# Designing a nanobody against a PilZ domain

The target is a PilZ domain-containing protein, from a bacterial family known for sensing the messenger cyclic di-GMP.

Target sequence, possibly one domain of the protein: MTERRKLERIDVDEVAYMFGDGASSRCRVLNMSEHGAAIELPSKRFVNSTFKLMLEKDRTVYSCRLIWSNDNRIGVSFE

Starting nanobody (VHH): QVQLVESGGGLVQPGGSLRLSCAASGSISNFQIRGWYRQAPGKQRELVAHILRDGYTNYADSVKGRFTISRDNAKNTVYLQMNSLKPEDTAVYYCNESLNVPDPEEGYDPSEFDSWGQGTQVTVSS

Predicted starting complex, target first:
Amino acid sequence: MTERRKLERIDVDEVAYMFGDGASSRCRVLNMSEHGAAIELPSKRFVNSTFKLMLEKDRTVYSCRLIWSNDNRIGVSFE
Amino acid sequence: QVQLVESGGGLVQPGGSLRLSCAASGSISNFQIRGWYRQAPGKQRELVAHILRDGYTNYADSVKGRFTISRDNAKNTVYLQMNSLKPEDTAVYYCNESLNVPDPEEGYDPSEFDSWGQGTQVTVSS
């Protein structure tokens, strides 16, 4: 359920890059856990069902699946 | 302004099949999902299936293996093939589209969707 997907989420404010369909987009990770993240985009836009996310600080790359989107915020699970 | 028009509903016996169509017309709209919800009398509207812009599909557990969502982008039309129909599938089926993707583990609010069709009745009865 929703509670488990948000359990142990840590609020962060990290710059990241979404990529995987020929283009990359800068975004902000709002919170994350081992299992997923909430991400804020610069504007509302289409998001593929799967994509890669790279954190700027340490270049860690996550494989993401889109779970929800609302306006310019999205929720993802890590695969 | 987009308009969504459902068709293909009707009365069918248990075990039968129906194919619903949802044609979009008017101003082309910008959307992330298009799909099907259904509502039986006295119950909340529930997800049946939706397809994301990139072609990824989701289904409610109650219809997996029996229903198939598909689309024809040239005709701006989304289809729902419904096989092995059961009396429990009786409902008004609504086509929708939205820029948002609802969280499948949360209840949904119909006002969160950009557009809805007027609905088509599906009745499964012997």

Residues are numbered sequentially along each chain, not by an antibody scheme. The site on the target includes a strand from Arg65 to Asn70, a loop bearing Lys44 and Phe46 through Ser49, and the N-terminal Thr2 and Arg5. The nanobody meets it with three loops, CDR1, CDR2 and CDR3.

All structures and binding effects here come from prediction, and none from a laboratory measurement. Each trial mutates the nanobody and is compared with the working design, the best one so far.

## 1. Asn100His

The Asn100His variant is predicted to bind the target worse. In CDR3, Asn100 lies against the target's Ser69 and Asn70 and hydrogen-bonds to Asn70 and the backbone of Asp71. Histidine is also polar, but its larger ring places donors and acceptors differently and probably cannot reproduce those bonds. The variant has no reliable modelled pose, and the starting sequence remains the working design.

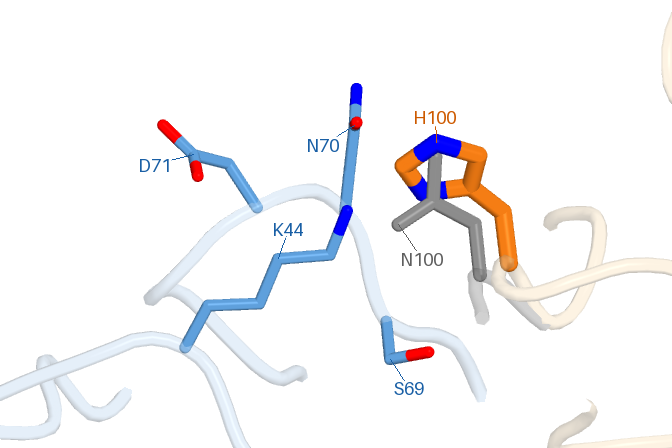
Asn100His beside the target's Lys44, Ser69, Asn70 and Asp71, with the old side chain gray, the new one orange and target residues blue. Throughout, dashed lines are the polar contacts of just the one model drawn; the text goes by what most predictions agree on, which may be fewer bonds.

## 2. Tyr56Trp and Glu105Trp

Predicted engagement of the target by the Tyr56Trp/Glu105Trp variant wanes sharply. Tyr56 in CDR2 touches the target's Ser49 and Arg65 and hydrogen-bonds to the latter, while Glu105 in CDR3 forms a salt bridge with the target's Arg5. Tryptophan adds bulk and supplies neither the hydroxyl nor the negative charge. No trustworthy pose emerges, either mutation could be responsible, and both are dropped.

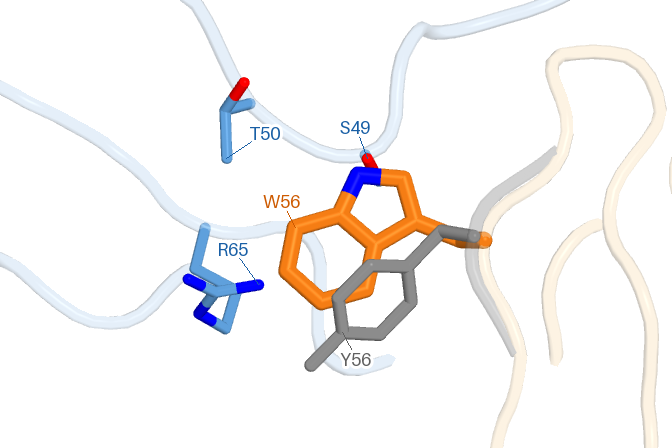
Tyr56Trp, overlaid on the earlier design's pose, near the target's Ser49, Thr50 and Arg65.

## 3. Gln32Phe and Leu99Asp

As a variant of the working design, Gln32Phe with Leu99Asp is a weaker predicted binder. At position 32 in CDR1, phenylalanine keeps glutamine's contact with the target's Phe46 but loses its hydrogen bond to the Val47 backbone. At position 99 in CDR3, leucine rests on the target's Lys44 and Phe46; aspartate gives up Phe46 and adds a salt bridge to Lys44. This trial alone cannot separate the two effects, and the pair is not kept.

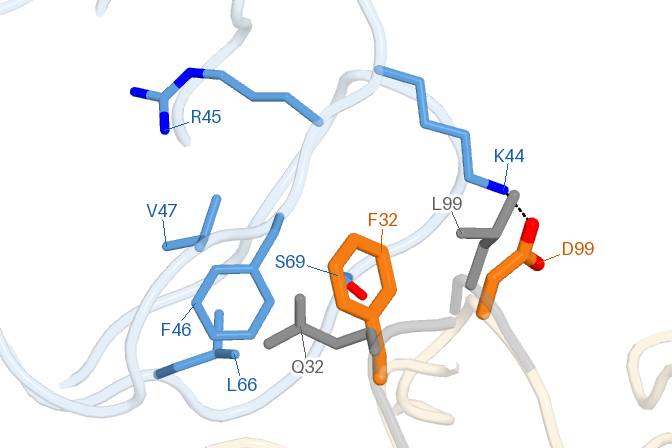
Gln32Phe and Leu99Asp with target residues including Lys44, Phe46 and Val47.

## 4. Pro102Gln

The Pro102Gln variant is expected to bind much worse. Pro102 in CDR3 only grazes the target's Ile67 and Trp68, so direct contacts do not explain the loss. Proline restricts the backbone, however, and may hold its neighbours in position. With glutamine the binding arrangement becomes uncertain, and proline stays.

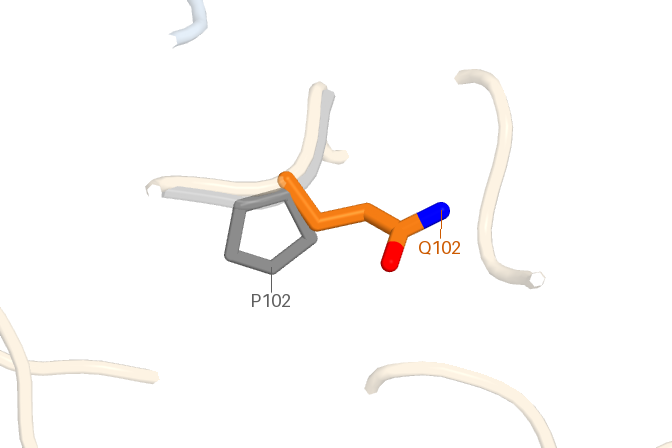
Close-up of Pro102Gln, with no target residue near enough to be drawn.

## 5. Phe31Lys and Asn100Thr

With Phe31Lys and Asn100Thr, modelled engagement falls steeply. Phe31 in CDR1 merely brushes the target's Phe46, whereas Asn100 bonds to the target's Asn70 and Asp71. Threonine is shorter and branched, and may not reach those partners; lysine also introduces a positive charge. Without a dependable pose or either single mutant, the blame cannot be assigned. Neither mutation is retained.

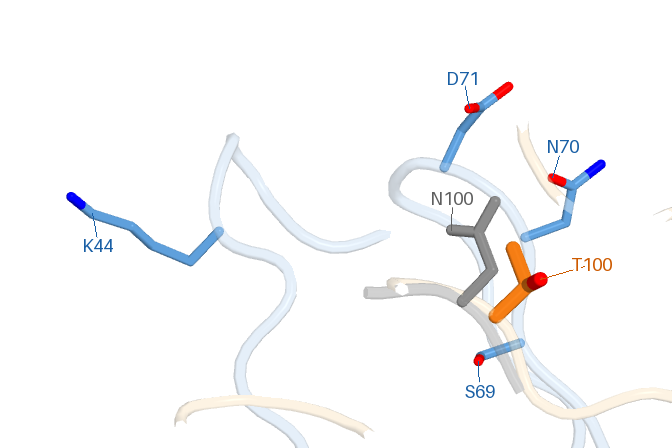
Asn100Thr among the target's Lys44, Ser69, Asn70 and Asp71.

## 6. Glu105Val and Glu106Tyr

Glu105Val with Glu106Tyr makes a weaker binder in the prediction. Valine at 105 touches the target's Thr2 but cannot form glutamate's salt bridge with Arg5. Next along CDR3, Glu106 contacts and hydrogen-bonds to Thr2, while the tyrosine only skims the target's Glu3 and Arg5. Losing these polar links plausibly outweighs the new nonpolar contact, though each mutation's share is unknown. Both glutamates stay.

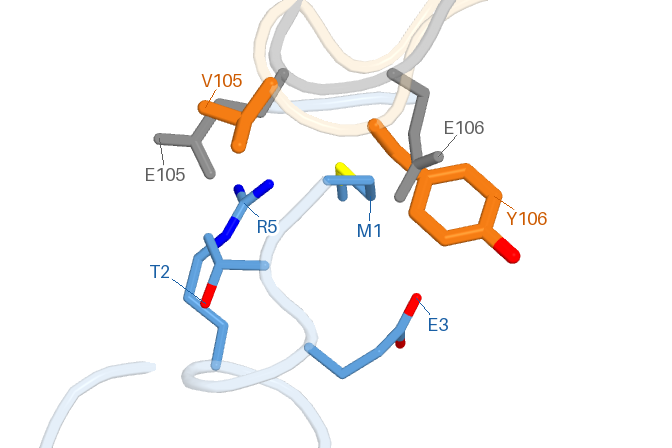
Glu105Val and Glu106Tyr beside the target's Met1, Thr2, Glu3 and Arg5.

## 7. Asp54Asn

The Asp54Asn variant is predicted to bind far worse. Asp54 in CDR2 sits against the target's Asn48 and Ser49, hydrogen-bonding to both the backbone and side chain of Ser49. Asparagine has nearly the same shape, but it is neutral and replaces an accepting oxygen with a donor group. It yields no reliable pose, which suggests that the carboxylate itself matters. Asp54 is kept.

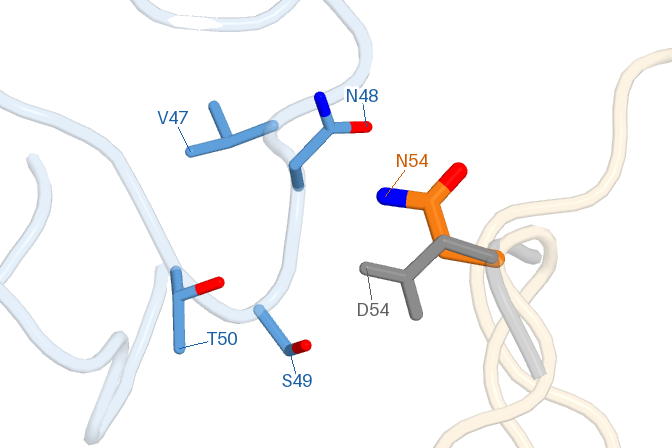
Asp54Asn, superimposed on the earlier design's pose, by the target's Val47, Asn48, Ser49 and Thr50.

## 8. Asp103Val

Computed engagement by the Asp103Val variant drops greatly. Asp103 in CDR3 forms a salt bridge with the target's Arg5 and leans on Trp68. Valine could in principle lie against the tryptophan, but it offers the arginine no charge, a likely reason why the complex can no longer be modelled with confidence. The working design is unchanged.

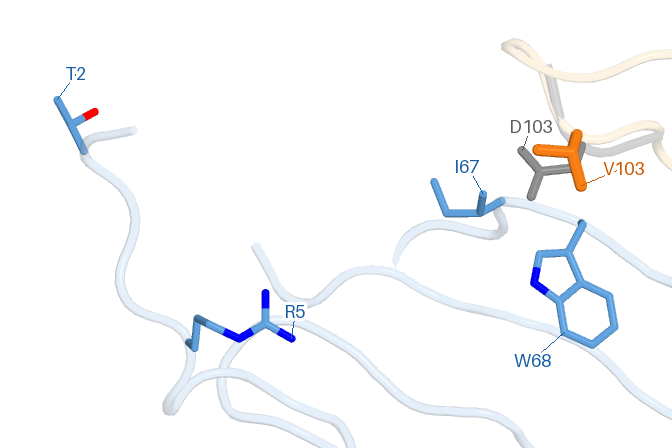
Asp103Val near the target's Thr2, Arg5, Ile67 and Trp68.

## 9. Leu99Gln and Asp103Phe

The combination of Leu99Gln and Asp103Phe is a much weaker predicted binder. Glutamine replaces the leucine that touches the target's Lys44 and Phe46, and phenylalanine removes the charge that pairs with Arg5. No credible pose results. Losing Asp103 could be enough, as trial 8 suggests, so this says little about glutamine at 99. Both mutations are discarded.

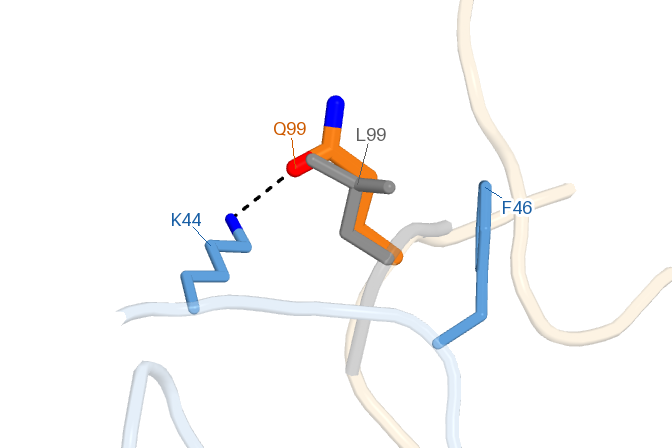
Leu99Gln next to the target's Lys44 and Phe46.

## 10. Leu99Asp

The Leu99Asp variant is predicted to bind the target better. Aspartate loses leucine's contact with the target's Phe46, but still lies along Lys44 and now forms a salt bridge with it. Pairing that charge appears to be worth more than the hydrophobic contact given up. Leu99Asp joins the working design.

This also clarifies trial 3. Since Leu99Asp helps alone, Gln32Phe is the likely liability there, perhaps because it loses the hydrogen bond to the target's Val47.

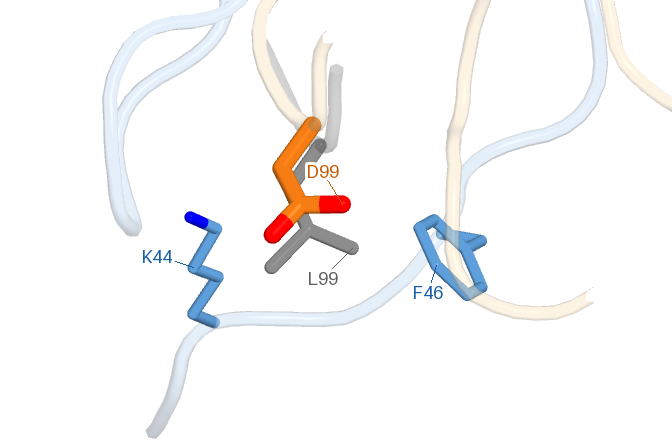
Leu99Asp next to the target's Lys44 and Phe46.

## 11. Asp54Leu

Predicted engagement by the Asp54Leu variant weakens drastically, and its placement on the target is uncertain. Leucine branches much as aspartate does, but its side chain can make neither hydrogen bond to the target's Ser49. As with asparagine, a similar shape seems insufficient. The working design keeps Asp54.

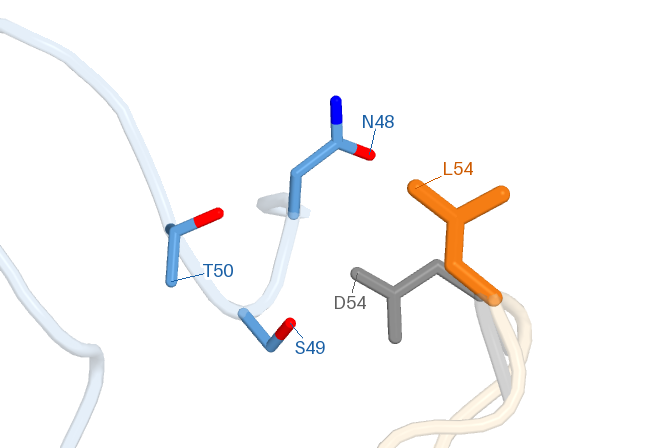
Asp54Leu, overlaid on the earlier design's pose, by the target's Asn48, Ser49 and Thr50.

## 12. Tyr56Arg

As a variant of the working design, Tyr56Arg is expected to be a far weaker binder. Tyrosine touches the target's Ser49 and hydrogen-bonds to Arg65. An arginine here would bring a positive charge up to another, so repulsion is a reasonable explanation, although there is no reliable pose to confirm it. The mutation is set aside.

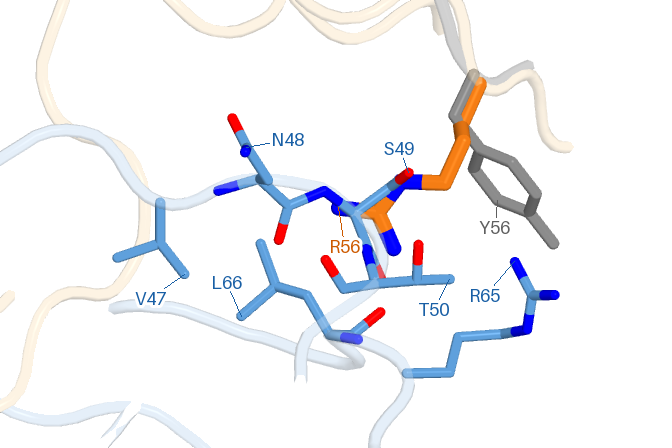
Tyr56Arg, laid onto the earlier design's pose, with target residues including Ser49, Thr50 and Arg65.

## 13. Asp54Thr

The Asp54Thr variant binds much worse in the prediction, again without a dependable pose. Threonine can hydrogen-bond, but its single neutral hydroxyl probably cannot replace two carboxylate oxygens at the target's Ser49. Amide, hydrocarbon and hydroxyl side chains have now all fared poorly here, and aspartate stays.

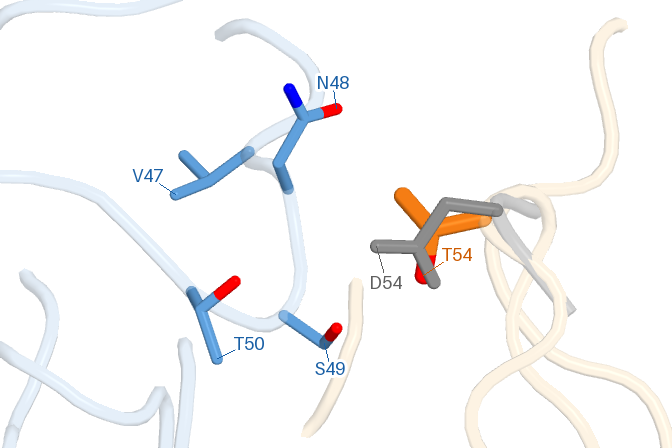
Asp54Thr, superimposed on the earlier design's pose, near the target's Val47, Asn48, Ser49 and Thr50.

## 14. Asn100Tyr

Modelled engagement by the Asn100Tyr variant declines steeply. Tyrosine still touches the target's Asn70, but loses the Ser69 contact and the hydrogen bonds to Asn70 and Asp71. The nanobody's neighbouring Val101 also loses a backbone hydrogen bond to Ser69, suggesting that the ring displaces the loop. Together with histidine and threonine, this points to a need for asparagine's particular reach and bonding pattern. Asn100 is retained.

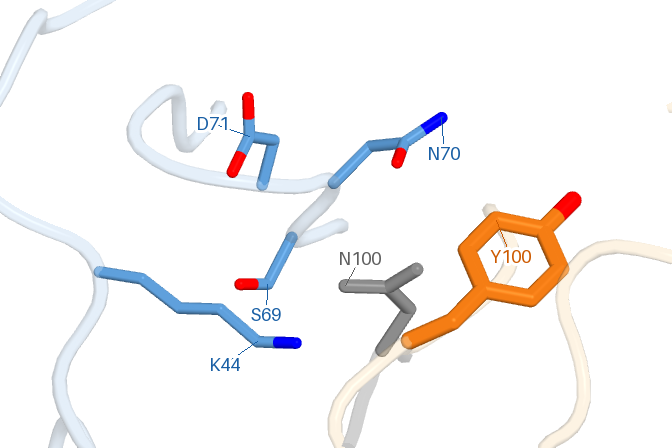
Asn100Tyr among the target's Lys44, Ser69, Asn70 and Asp71.

## 15. Val101Leu

Val101Leu gives a weaker predicted binder. Val101 in CDR3 rests on the target's Trp68 and hydrogen-bonds through its backbone to Ser69. Leucine preserves these interactions and also reaches the target's Leu66 and Ile67. Elsewhere, however, the nanobody's Leu52, Tyr56 and Asp99 lose their packing against Ser49, Arg65 and Lys44, respectively. The longer side chain may shift the whole binder, so that a local gain costs more than it earns. Valine stays.

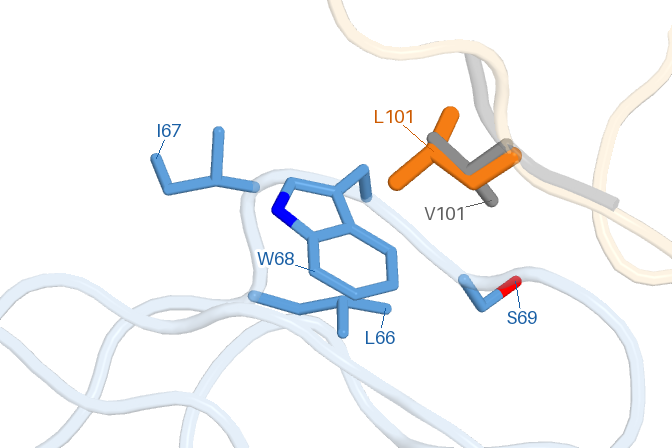
Val101Leu along the target's Leu66, Ile67, Trp68 and Ser69.

## 16. Ile33Tyr and Tyr56Asp

The Ile33Tyr/Tyr56Asp variant is predicted to bind better. Position 33 in CDR1 makes no steady target contact with either side chain. At 56, aspartate keeps the contact with the target's Ser49 and exchanges tyrosine's packing and hydrogen bond with Arg65 for a salt bridge, while the nanobody's Leu52 loses touch with Ser49. Charge pairing would fit the poor result with arginine at 56, but an indirect contribution from Tyr33 cannot be excluded. Both mutations enter the working design.

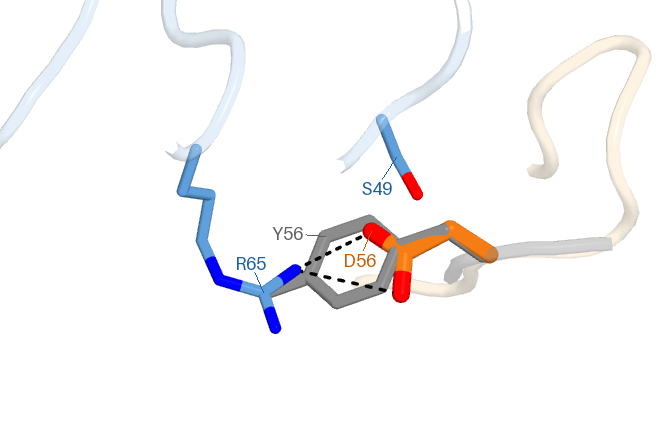
Tyr56Asp beside the target's Ser49 and Arg65.

## 17. Asp56Glu and Asp99Ser

Predicted engagement by the Asp56Glu/Asp99Ser variant is about unchanged. Glutamate at 56 preserves both the contact with the target's Ser49 and the salt bridge to Arg65. Serine at 99 replaces aspartate's packing and salt bridge with a hydrogen bond to the target's Lys44. Both positions may allow some latitude, or opposing effects may cancel. With no clear gain, the two aspartates stay.

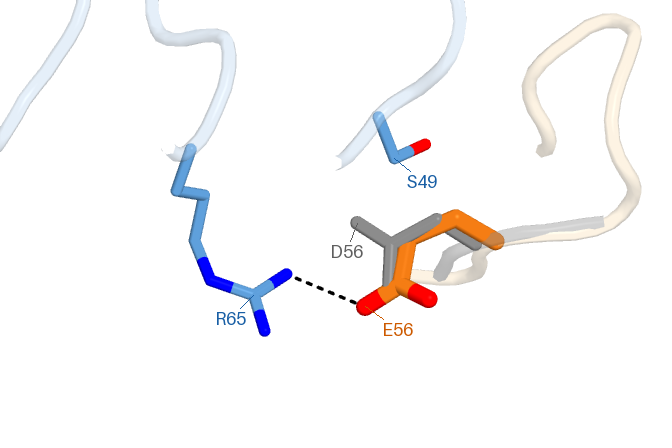
Asp56Glu beside the target's Ser49 and Arg65.

## The resulting design

The best design overall is that of trial 16, carrying Ile33Tyr, Tyr56Asp and Leu99Asp. It is predicted to bind far better than the starting nanobody, and its interface is modelled with confidence.

Final sequence: QVQLVESGGGLVQPGGSLRLSCAASGSISNFQYRGWYRQAPGKQRELVAHILRDGDTNYADSVKGRFTISRDNAKNTVYLQMNSLKPEDTAVYYCNESDNVPDPEEGYDPSEFDSWGQGTQVTVSS

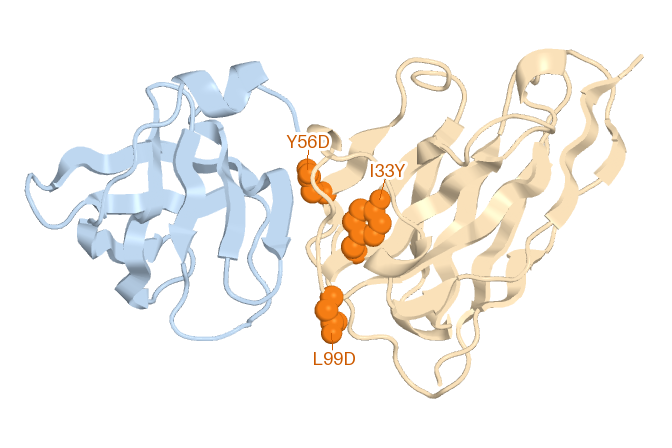
The whole final complex, with the target pale blue, the binder pale orange and side chains that differ from the start as orange spheres.

## What this target wants from a binder

The predictions favor acidic side chains facing the target's basic ones: the nanobody's Asp99 at Lys44, Asp56 at Arg65, and Asp103 and Glu105 at Arg5. In the final model Glu105 also hydrogen-bonds to the target's Thr2, and Glu106 is no longer among the main contacts. Glutamate at 56 and serine at 99 appear acceptable, at least together.

They also favor precisely fitted hydrogen bonds, from the nanobody's Asp54 to Ser49, Asn100 to Asn70 and Asp71, and Gln32 to the Val47 backbone. Along the target's strand, they prefer a compact Val101, whose backbone pairs with Ser69, followed by Pro102, which probably shapes the loop. The nanobody's Pro104 covers the target's Ile67, and Asn30 and Arg53 lie against Phe46, although these positions were not varied.

The changes to avoid, by these predictions, are removing the carboxylate at 54 or 103, placing a positive charge opposite the target's Arg65, replacing Pro102, enlarging positions 100 or 101, and trading polar partners for hydrophobic bulk.